The target is a DUF4352 domain-containing protein from a Sphingobacteriaceae bacterium, possibly just one domain of it. Its binding site spans strands and loops, with aromatic side chains set among polar groups.

Target sequence: MIPDSVTFSNHKVVLSIKNIKAKDVFNQPENDTSIEITYNLEVTNNDTINGKYIFINPKNFRLVLDNHHKLTHAFYNASGADPQSTTTSVGNIFNLPAKTKPVALDLFFADSVARVKINFK

The starting design is a 91-residue minibinder: MSERIKEMYKASKELFEKLKKTKKELGSSFKVIEHNFKIYEHQLDSDNPDDALETFINASKKYGKKYLPKHPDKLSGLLKMAEEIDKKLNQ

Predicted structure:
């Protein structure tokens, strides 16, 4: 079962995918449709008030498709949070080939990987 | 902090200050650029400041290109500055 959020560093770091949206993009002259996926990344730093800032570069995140291929971002933002805070970076983008569906996102932090389920609302 | 990191920060700060003067032309996209720049500033003392610099430059290029057709006088020079920093980042 794939969770809705993931934790790293003994639960000091929580990553959540928020406001995920899909938009069909019609490609000319190929007469084909690709899919733009946008999402916001929410970072929660649960370290103590004297803890360290957490930096997240989502460059290495991978979107898992129903055909088992994994995609890199078309565009991504840095994220980060001070101890005892939550921050959100907006407008991270994947571009999917026509006739594919996203199923999960692999998130990376501190040499660890965890998989988050993609849930459209 | 190394001399290379200082030079990259000086160039990036100059770009950011000029982008700030075009805030009206960039609209809400400026908030994305600003977000990435502030994280870059936070990462100057980290093991790899270039990771955060990359996201600031990519955001500047993306939104500079997006609004360039409407505001070429204000944005063309800024896009060239971003491209020069990007070259140095990839060397």
């Amino acid at each position: 079962m794939i969770p809705d959020s993931v934790t790293f560093s003994n639960h000091k770091v929580v990553l959540s995918i928020k406001n995920i949206k899909a938009k069909d993009v019609f490609n000319q002259p190929e007469n084909d449709t690709s899919i733009e996926i946008t999402y916001n990344l929410e970072v929660t730093n649960n370290d103590t008030i004297n803890g360290k800032y957490i930096f997240i570069n989502p460059k290495n995140f991978r979107l898992v498709l129903d055909n088992h291929h994994k995609l890199t971002h078309a565009f991504y933002n840095a994220s980060g949070a001070d101890p005892q805070s939550t921050t959100t970076s907006v407008g991270n983008i994947f571009n999917l080939p026509a006739k594919t569906k996203p199923v999960a996102l692999d998130l990376f932090f501190a040499d660890s990987v965890a998989r988050v389920k993609i849930n459209f609302k | 902090m190394s001399e290379r990191i200082k030079e990259m920060y000086k160039a990036s700060k100059e770009l950011f200050e000029k982008l700030k003067k075009t805030k009206k032309e960039l609209g809400s996209s400026f908030k994305v650029i600003e977000h990435n720049f502030k994280i870059y500033e936070h990462q100057l003392d980290s093991d790899n400041p270039d990771d955060a610099l990359e996201t600031f430059i990519n955001a500047s290029k993306k939104y500079g290109k997006k609004y360039l057709p409407k505001h070429p006088d204000k944005l063309s020079g800024l896009l060239k500055m971003a491209e020069e920093i990007d070259k140095k980042l990839n060397q």

Every structure and binding outcome here is a computed prediction, and nothing has been measured in the laboratory.

The binder meets the target with helices 2 and 3. Helix 2 reaches the target's Tyr53, Phe55 and the stretch from Asn77 to Ser79, while helix 3 lies against Phe55, Phe75 and Tyr76. Each mutant is made from the best design so far, and its swaps are carried forward only if it improves on that design.

## Mutant 1

Is H35F harmful or helpful? Harmful, the prediction suggests. On helix 2, the binder's His35 hydrogen-bonds to the backbone of target Ala78 and rests against Ser89. Phenylalanine touches target Ser79 and Ser89 but cannot make that bond, which may explain the setback.

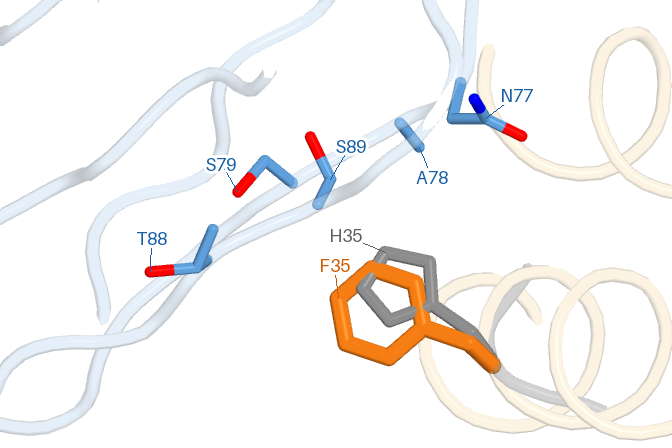
H35F near target Ala78, Ser79 and Ser89, with the old side chain gray, the new one orange and target residues blue. The close-ups each come from a single predicted structure, whose polar contacts are dashed; a bond that most other predictions lack is treated as absent in the text.

## Mutant 2

Is N48H favourable or unfavourable for binding? Neither; it is predicted to be neutral. Binder position 48 lies in a loop, where neither side chain keeps a steady hold on the target. Elsewhere, binder Glu54 loses its hydrogen bond to target Tyr76 at no apparent cost.

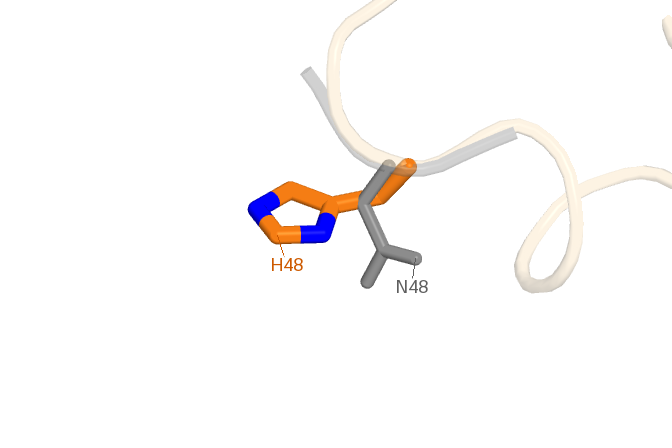
N48H, with no target residue close enough to be drawn.

## Mutant 3

Does E54L outperform the best design so far? Yes, it is predicted to bind better, and the swap is kept. On helix 3, binder Glu54 forms a salt bridge with target Lys59 and a hydrogen bond with Tyr76. Leucine gives up both and only grazes Tyr76, so the contacts do not explain the gain.

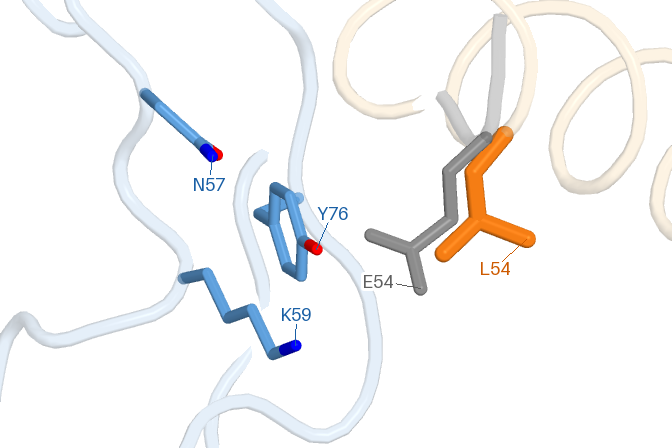
E54L beside target Asn57, Lys59 and Tyr76.

## Mutant 4

Is I39L+A59I worse at binding than the best design so far? Yes, far worse in the prediction. Binder Ile39 sits against target Phe55, Ala78 and Ser79, and binder Ala59 against Phe75. The mutant cannot be placed reliably on the target. Altered branching at 39 or extra bulk at 59 could spoil the fit, but their effects cannot be separated.

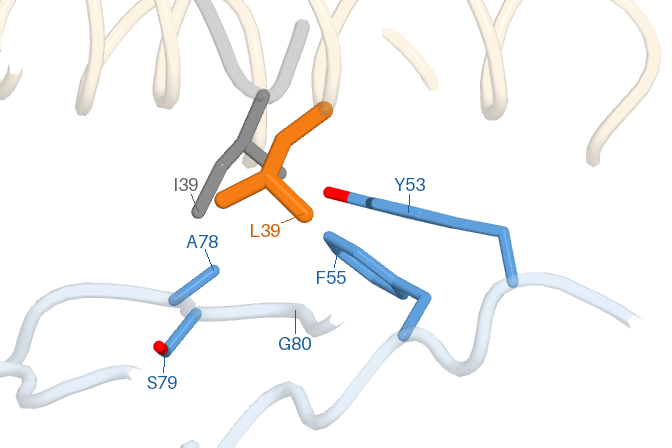
I39L among target Phe55, Ala78 and Ser79.

## Mutant 5

How should V32Q rank against the best design so far? Below it in predicted binding. On helix 2, binder Val32 just brushes target Asn77. Glutamine makes fuller contact there, and binder Asp51 gains a salt bridge to target Lys59, but binder His35 parts from target Ser89. Added contacts need not make a better interface.

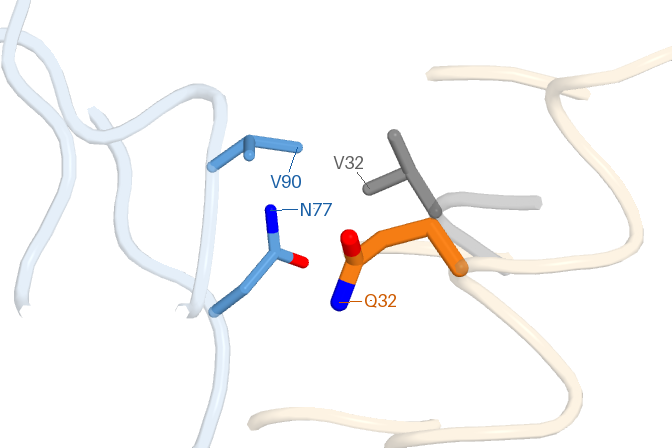
V32Q next to target Asn77 and Val90.

## Mutant 6

Does Q43L harm or help? It is predicted to harm binding greatly. Binder Gln43, on helix 2, leans on target Phe55. Leucine might seem a natural partner for an aromatic ring, yet no dependable binding arrangement emerges, leaving the cause unclear.

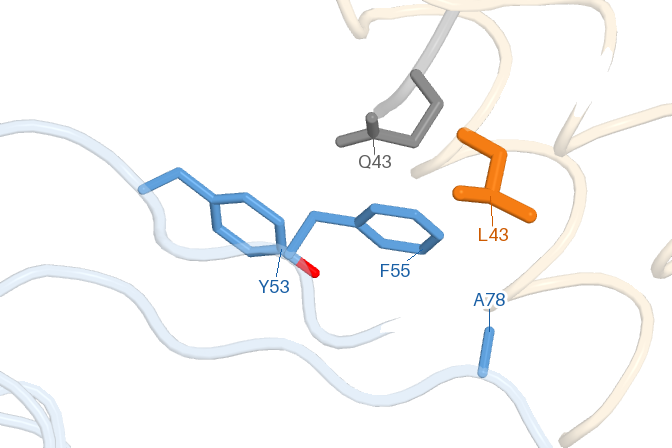
Q43L laid onto the earlier design's pose, near target Tyr53, Phe55 and Ala78.

## Mutant 7

Is H42R+K62Y favourable or unfavourable? Strongly unfavourable for modelled binding. On helix 2, binder Arg42 keeps histidine's contact with target Tyr53 and adds a salt bridge to Asp82. On helix 3, binder Tyr62 meets target Phe75 as lysine does, and its neighbour Tyr63 joins in. However, binder His35 and Thr55 lose touch with target Ser89 and Tyr76 respectively, hinting that the pair disturbs how the helices sit.

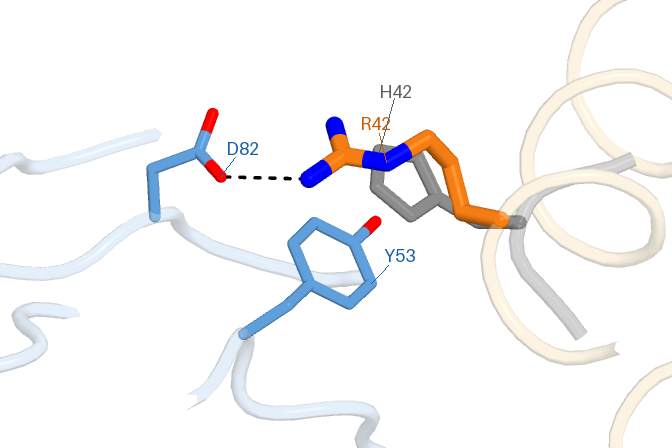
H42R with target Tyr53 and Asp82.

## Mutant 8

Does V32Q+H42R outperform the best design so far? No, they are expected to bind alike. Where valine only skims target Asn77, binder Gln32 hydrogen-bonds to it and touches Val90. Binder Arg42 again pairs with target Asp82 while resting on Tyr53. Since V32Q alone is a setback, H42R appears to compensate, perhaps through that salt bridge.

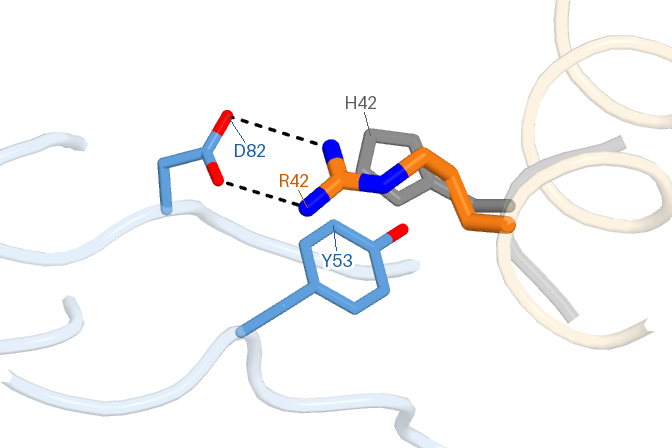
H42R in this mutant, beside target Tyr53 and Asp82.

## Mutant 9

Is H35Q+H42R worse than the best design so far? No, its predicted binding is better, and both swaps are kept. Binder Gln35 trades histidine's contacts with target Ala78 and Ser89 for a hydrogen bond to the backbone of Thr88, in a strand. Binder Arg42 adds its salt bridge to target Asp82, and binder Tyr63 gains contact with target Phe75. Both new side chains find suitable polar partners, but neither swap is tested alone, so the credit stays with the pair.

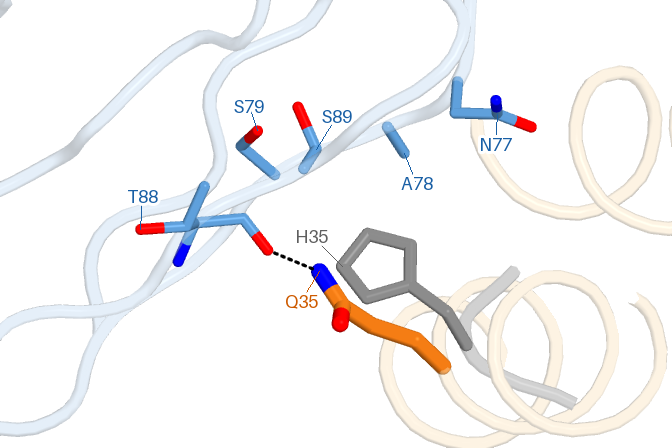
H35Q near target Ala78, Thr88 and Ser89.

## Mutant 10

Where does T55I rank against the best design so far? Above it in computed binding, so it is carried forward. On helix 3, binder Thr55 touches target Tyr76 and Ala78. Isoleucine keeps both and also reaches Phe55 and Asn77. The larger, nonpolar side chain probably fills this partly aromatic patch better, even though binder Asp51 slips away from target Phe55.

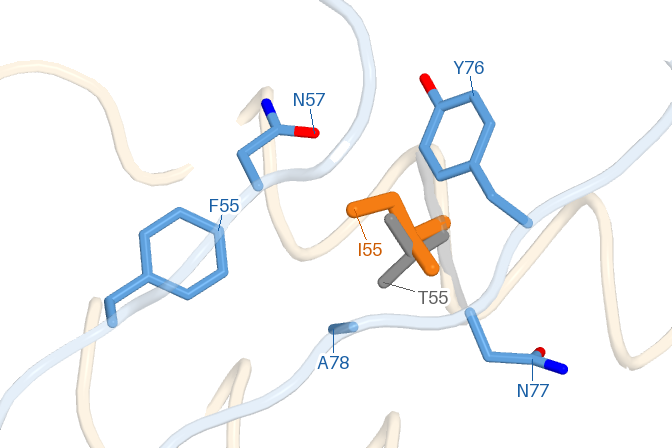
T55I among target Phe55, Tyr76, Asn77 and Ala78.

## Mutant 11

Is D51K+I55Y harmful or helpful? Very harmful, according to the prediction. On helix 3, binder Asp51 lightly touches target Phe55 and Asn57, while binder Ile55 fills the patch just described. The mutant has no trustworthy placement. Tyrosine may be too large, or the new positive charge may sit badly near target Lys59.

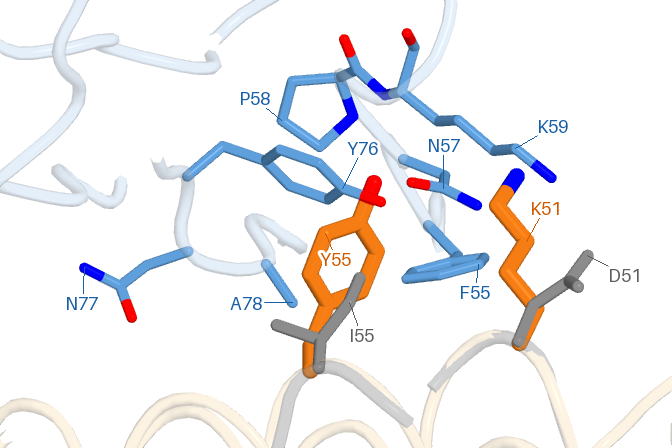
D51K+I55Y laid onto the earlier design's pose, near target Phe55, Asn57, Lys59 and Tyr76.

## Mutant 12

Is R42I+N58H favourable or unfavourable for binding? Highly unfavourable, as modelled. Isoleucine cannot reproduce the salt bridge from binder Arg42 to target Asp82, while binder Asn58, on helix 3, has only a glancing contact with target Phe75 to lose. The missing charge is a plausible cause, but the mutant's position is uncertain and either swap could be responsible.

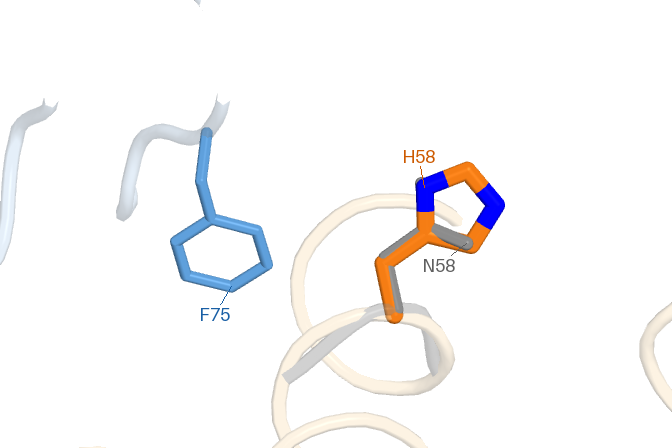
N58H laid onto the earlier design's pose, beside target Phe75.

## Mutant 13

Does A59V outperform the best design so far? No, their predicted binding is similar. Binder Ala59, on helix 3, now only brushes target Phe75 and Asn77. Valine settles against Phe75, but binder Tyr63 loses that ring, and binder Val32 and Asn36 no longer press against target Asn77. Gain and losses seem to cancel.

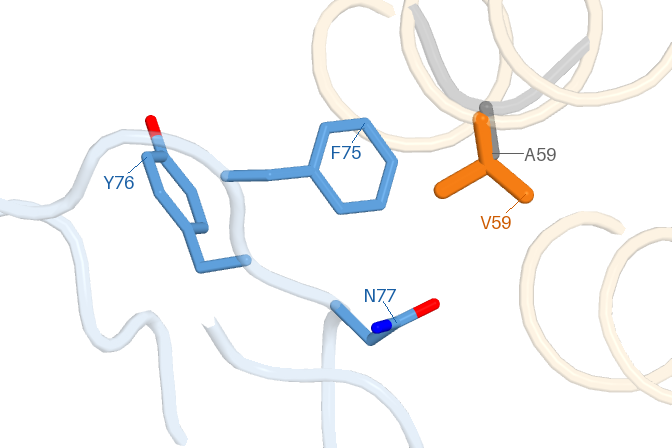
A59V near target Phe75, Tyr76 and Asn77.

## Mutant 14

Is D51H+Y63G worse than the best design so far? Yes, it is expected to bind far worse. On helix 3, binder Tyr63 lies against target Phe75 and hydrogen-bonds to Asn77, and glycine has no side chain for either job. Histidine also removes the negative charge of binder Asp51. No reliable complex emerges, and the blame cannot be divided.

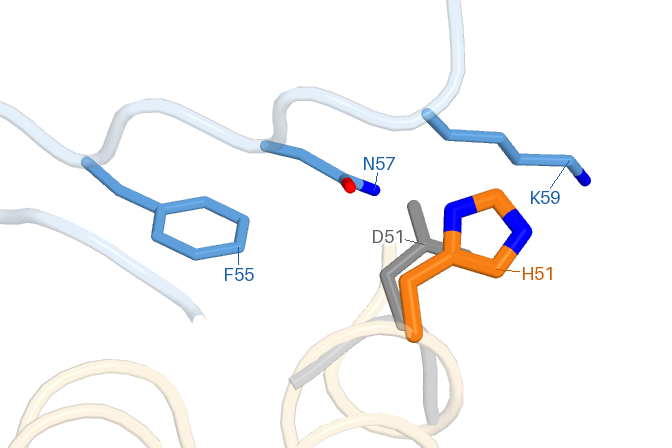
D51H laid onto the earlier design's pose, near target Phe55, Asn57 and Lys59.

## Mutant 15

How should D51G rank against the best design so far? Far below it in predicted binding, with no clear placement on the target. The faint contacts of binder Asp51 with target Phe55 and Asn57 do not explain so large a drop. Flexible glycine may destabilise helix 3, or the aspartate's charge may matter, which would fit all three mutants that replace it.

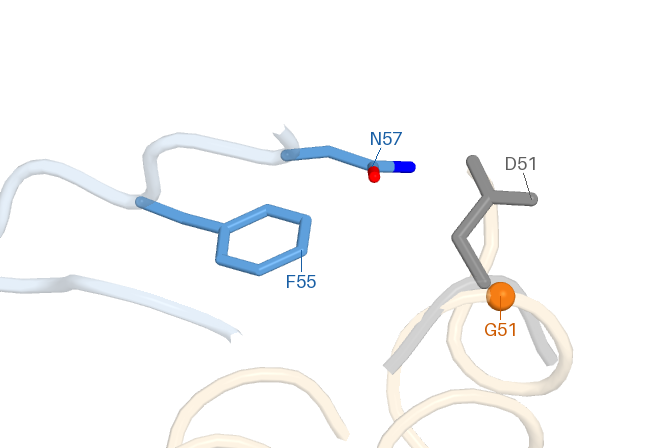
D51G laid onto the earlier design's pose, beside target Phe55 and Asn57.

## Mutant 16

Does N36L harm or help predicted binding? It harms, apparently. On helix 2, binder Asn36 hydrogen-bonds to target Asn77 and the backbone of Ala78. Leucine touches both residues but bonds to neither, suggesting that this spot needs a polar partner. Binder Val32 also loses contact with target Asn77, as does binder Tyr63 with target Phe75.

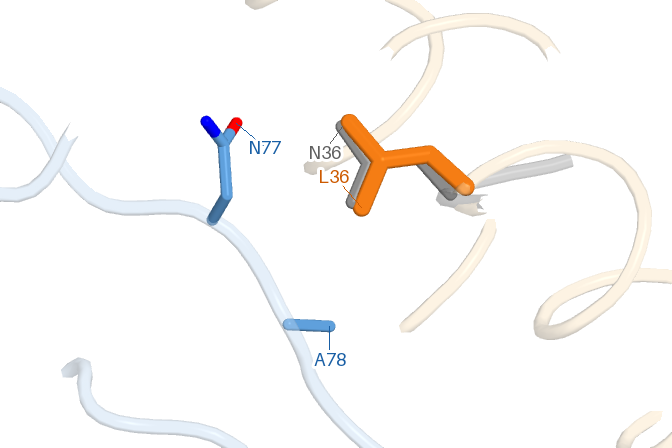
N36L next to target Asn77 and Ala78.

## Mutant 17

Is A59L favourable or unfavourable? Very unfavourable for computed binding. Binder Ala59 sits close to target Phe75 and Asn77, and with leucine there the binder's position becomes uncertain. Space is probably limited: valine is tolerated, whereas the mutants carrying leucine or isoleucine fare badly.

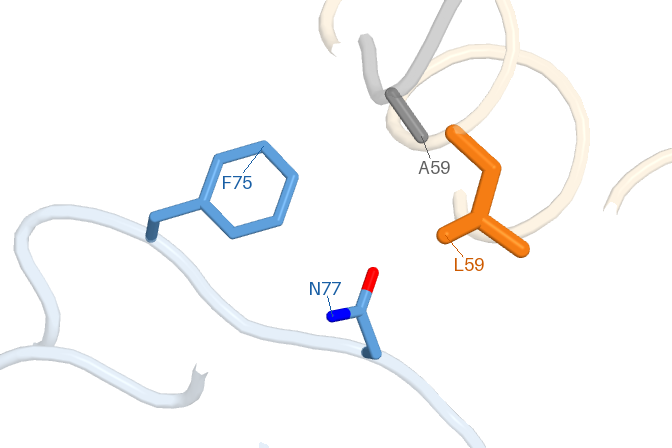
A59L beside target Phe75 and Asn77.

## Mutant 18

Does R42W outperform the best design so far? No, it is predicted to underperform by a wide margin, with no convincing bound arrangement. Binder Arg42 offers a flexible chain to target Tyr53 and a positive charge to Asp82. Tryptophan is neutral and rigid. Its bulk may matter too, since the smaller histidine is accommodated in earlier designs.

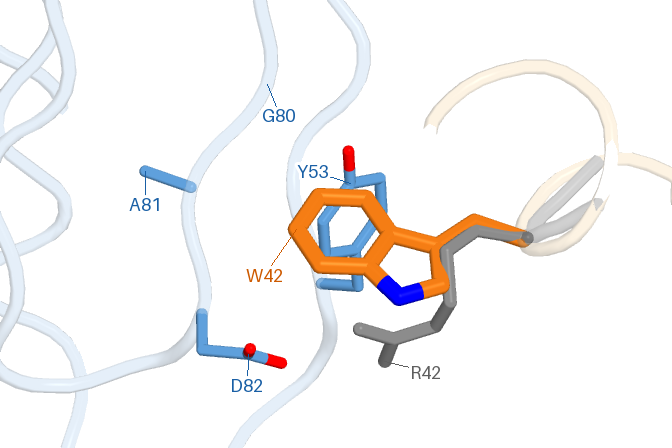
R42W laid onto the earlier design's pose, near target Tyr53 and Asp82.

## Mutant 19

Is Q43L, made on the present background, worse than the best design so far? No, their predicted binding is comparable, and glutamine stays. Binder Leu43 keeps glutamine's contact with target Phe55 and adds Tyr53. The same swap is very damaging in mutant 6, before H35Q, H42R and T55I, so a better-anchored interface may be more forgiving.

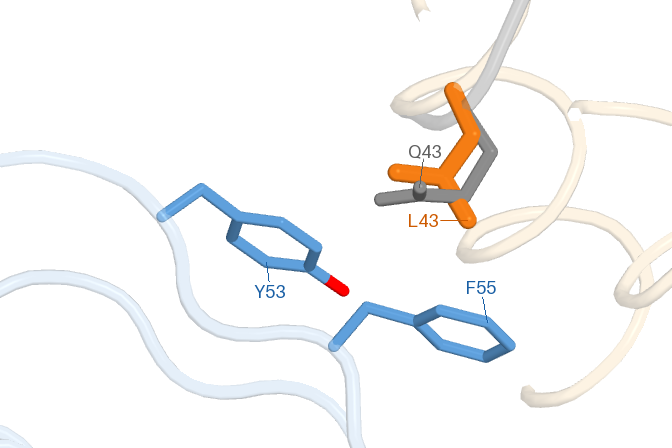
Q43L with target Tyr53 and Phe55.

## What this target wants

The best design overall carries H35Q+H42R+E54L+T55I and is predicted to bind far better than the start, with a confidently modelled interface.

Final sequence: MSERIKEMYKASKELFEKLKKTKKELGSSFKVIEQNFKIYERQLDSDNPDDALLIFINASKKYGKKYLPKHPDKLSGLLKMAEEIDKKLNQ

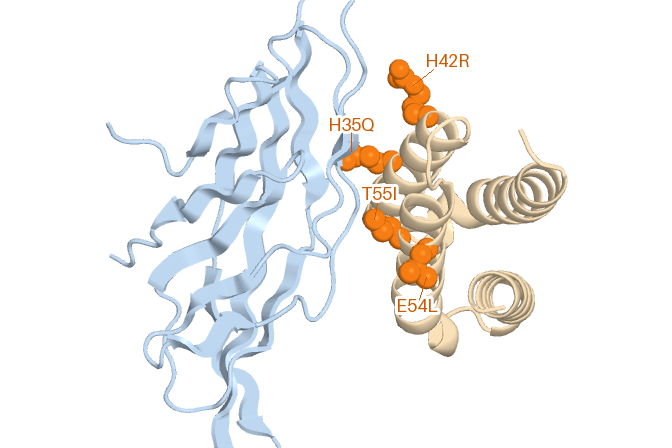
The whole final complex, with the target pale blue, the binder pale orange and the side chains that differ from the start as orange spheres.

The predictions favour a nonpolar centre. Binder Ile39 and Ile55 cover target Phe55 and Ala78, with Ile55 extending to Tyr76 and Asn77. Binder Gln43 and Ala52 also surround Phe55, while binder Lys62 and Tyr63 lie against target Phe75.

Around that centre, they favour matched polar groups: an amide at binder position 35 for the backbone of target Thr88, another at 36 for target Asn77 and the Ala78 backbone, tyrosine at 63 for target Asn77, and arginine at 42 for target Asp82 and Tyr53. They also prefer the binder's Leu54 and Asp51, for reasons the contacts leave open.

The swaps to avoid, on these predictions, are nonpolar replacements at binder positions 35 and 36, tryptophan at 42, glycine at 51 and side chains larger than valine at 59. Tyrosine at 55 or 62, leucine at 39, isoleucine at 42 and glycine at 63 are suspect, though each appears only alongside another swap. Leucine at 43 brings no predicted gain, and whether it is tolerated depends on the rest of the binder.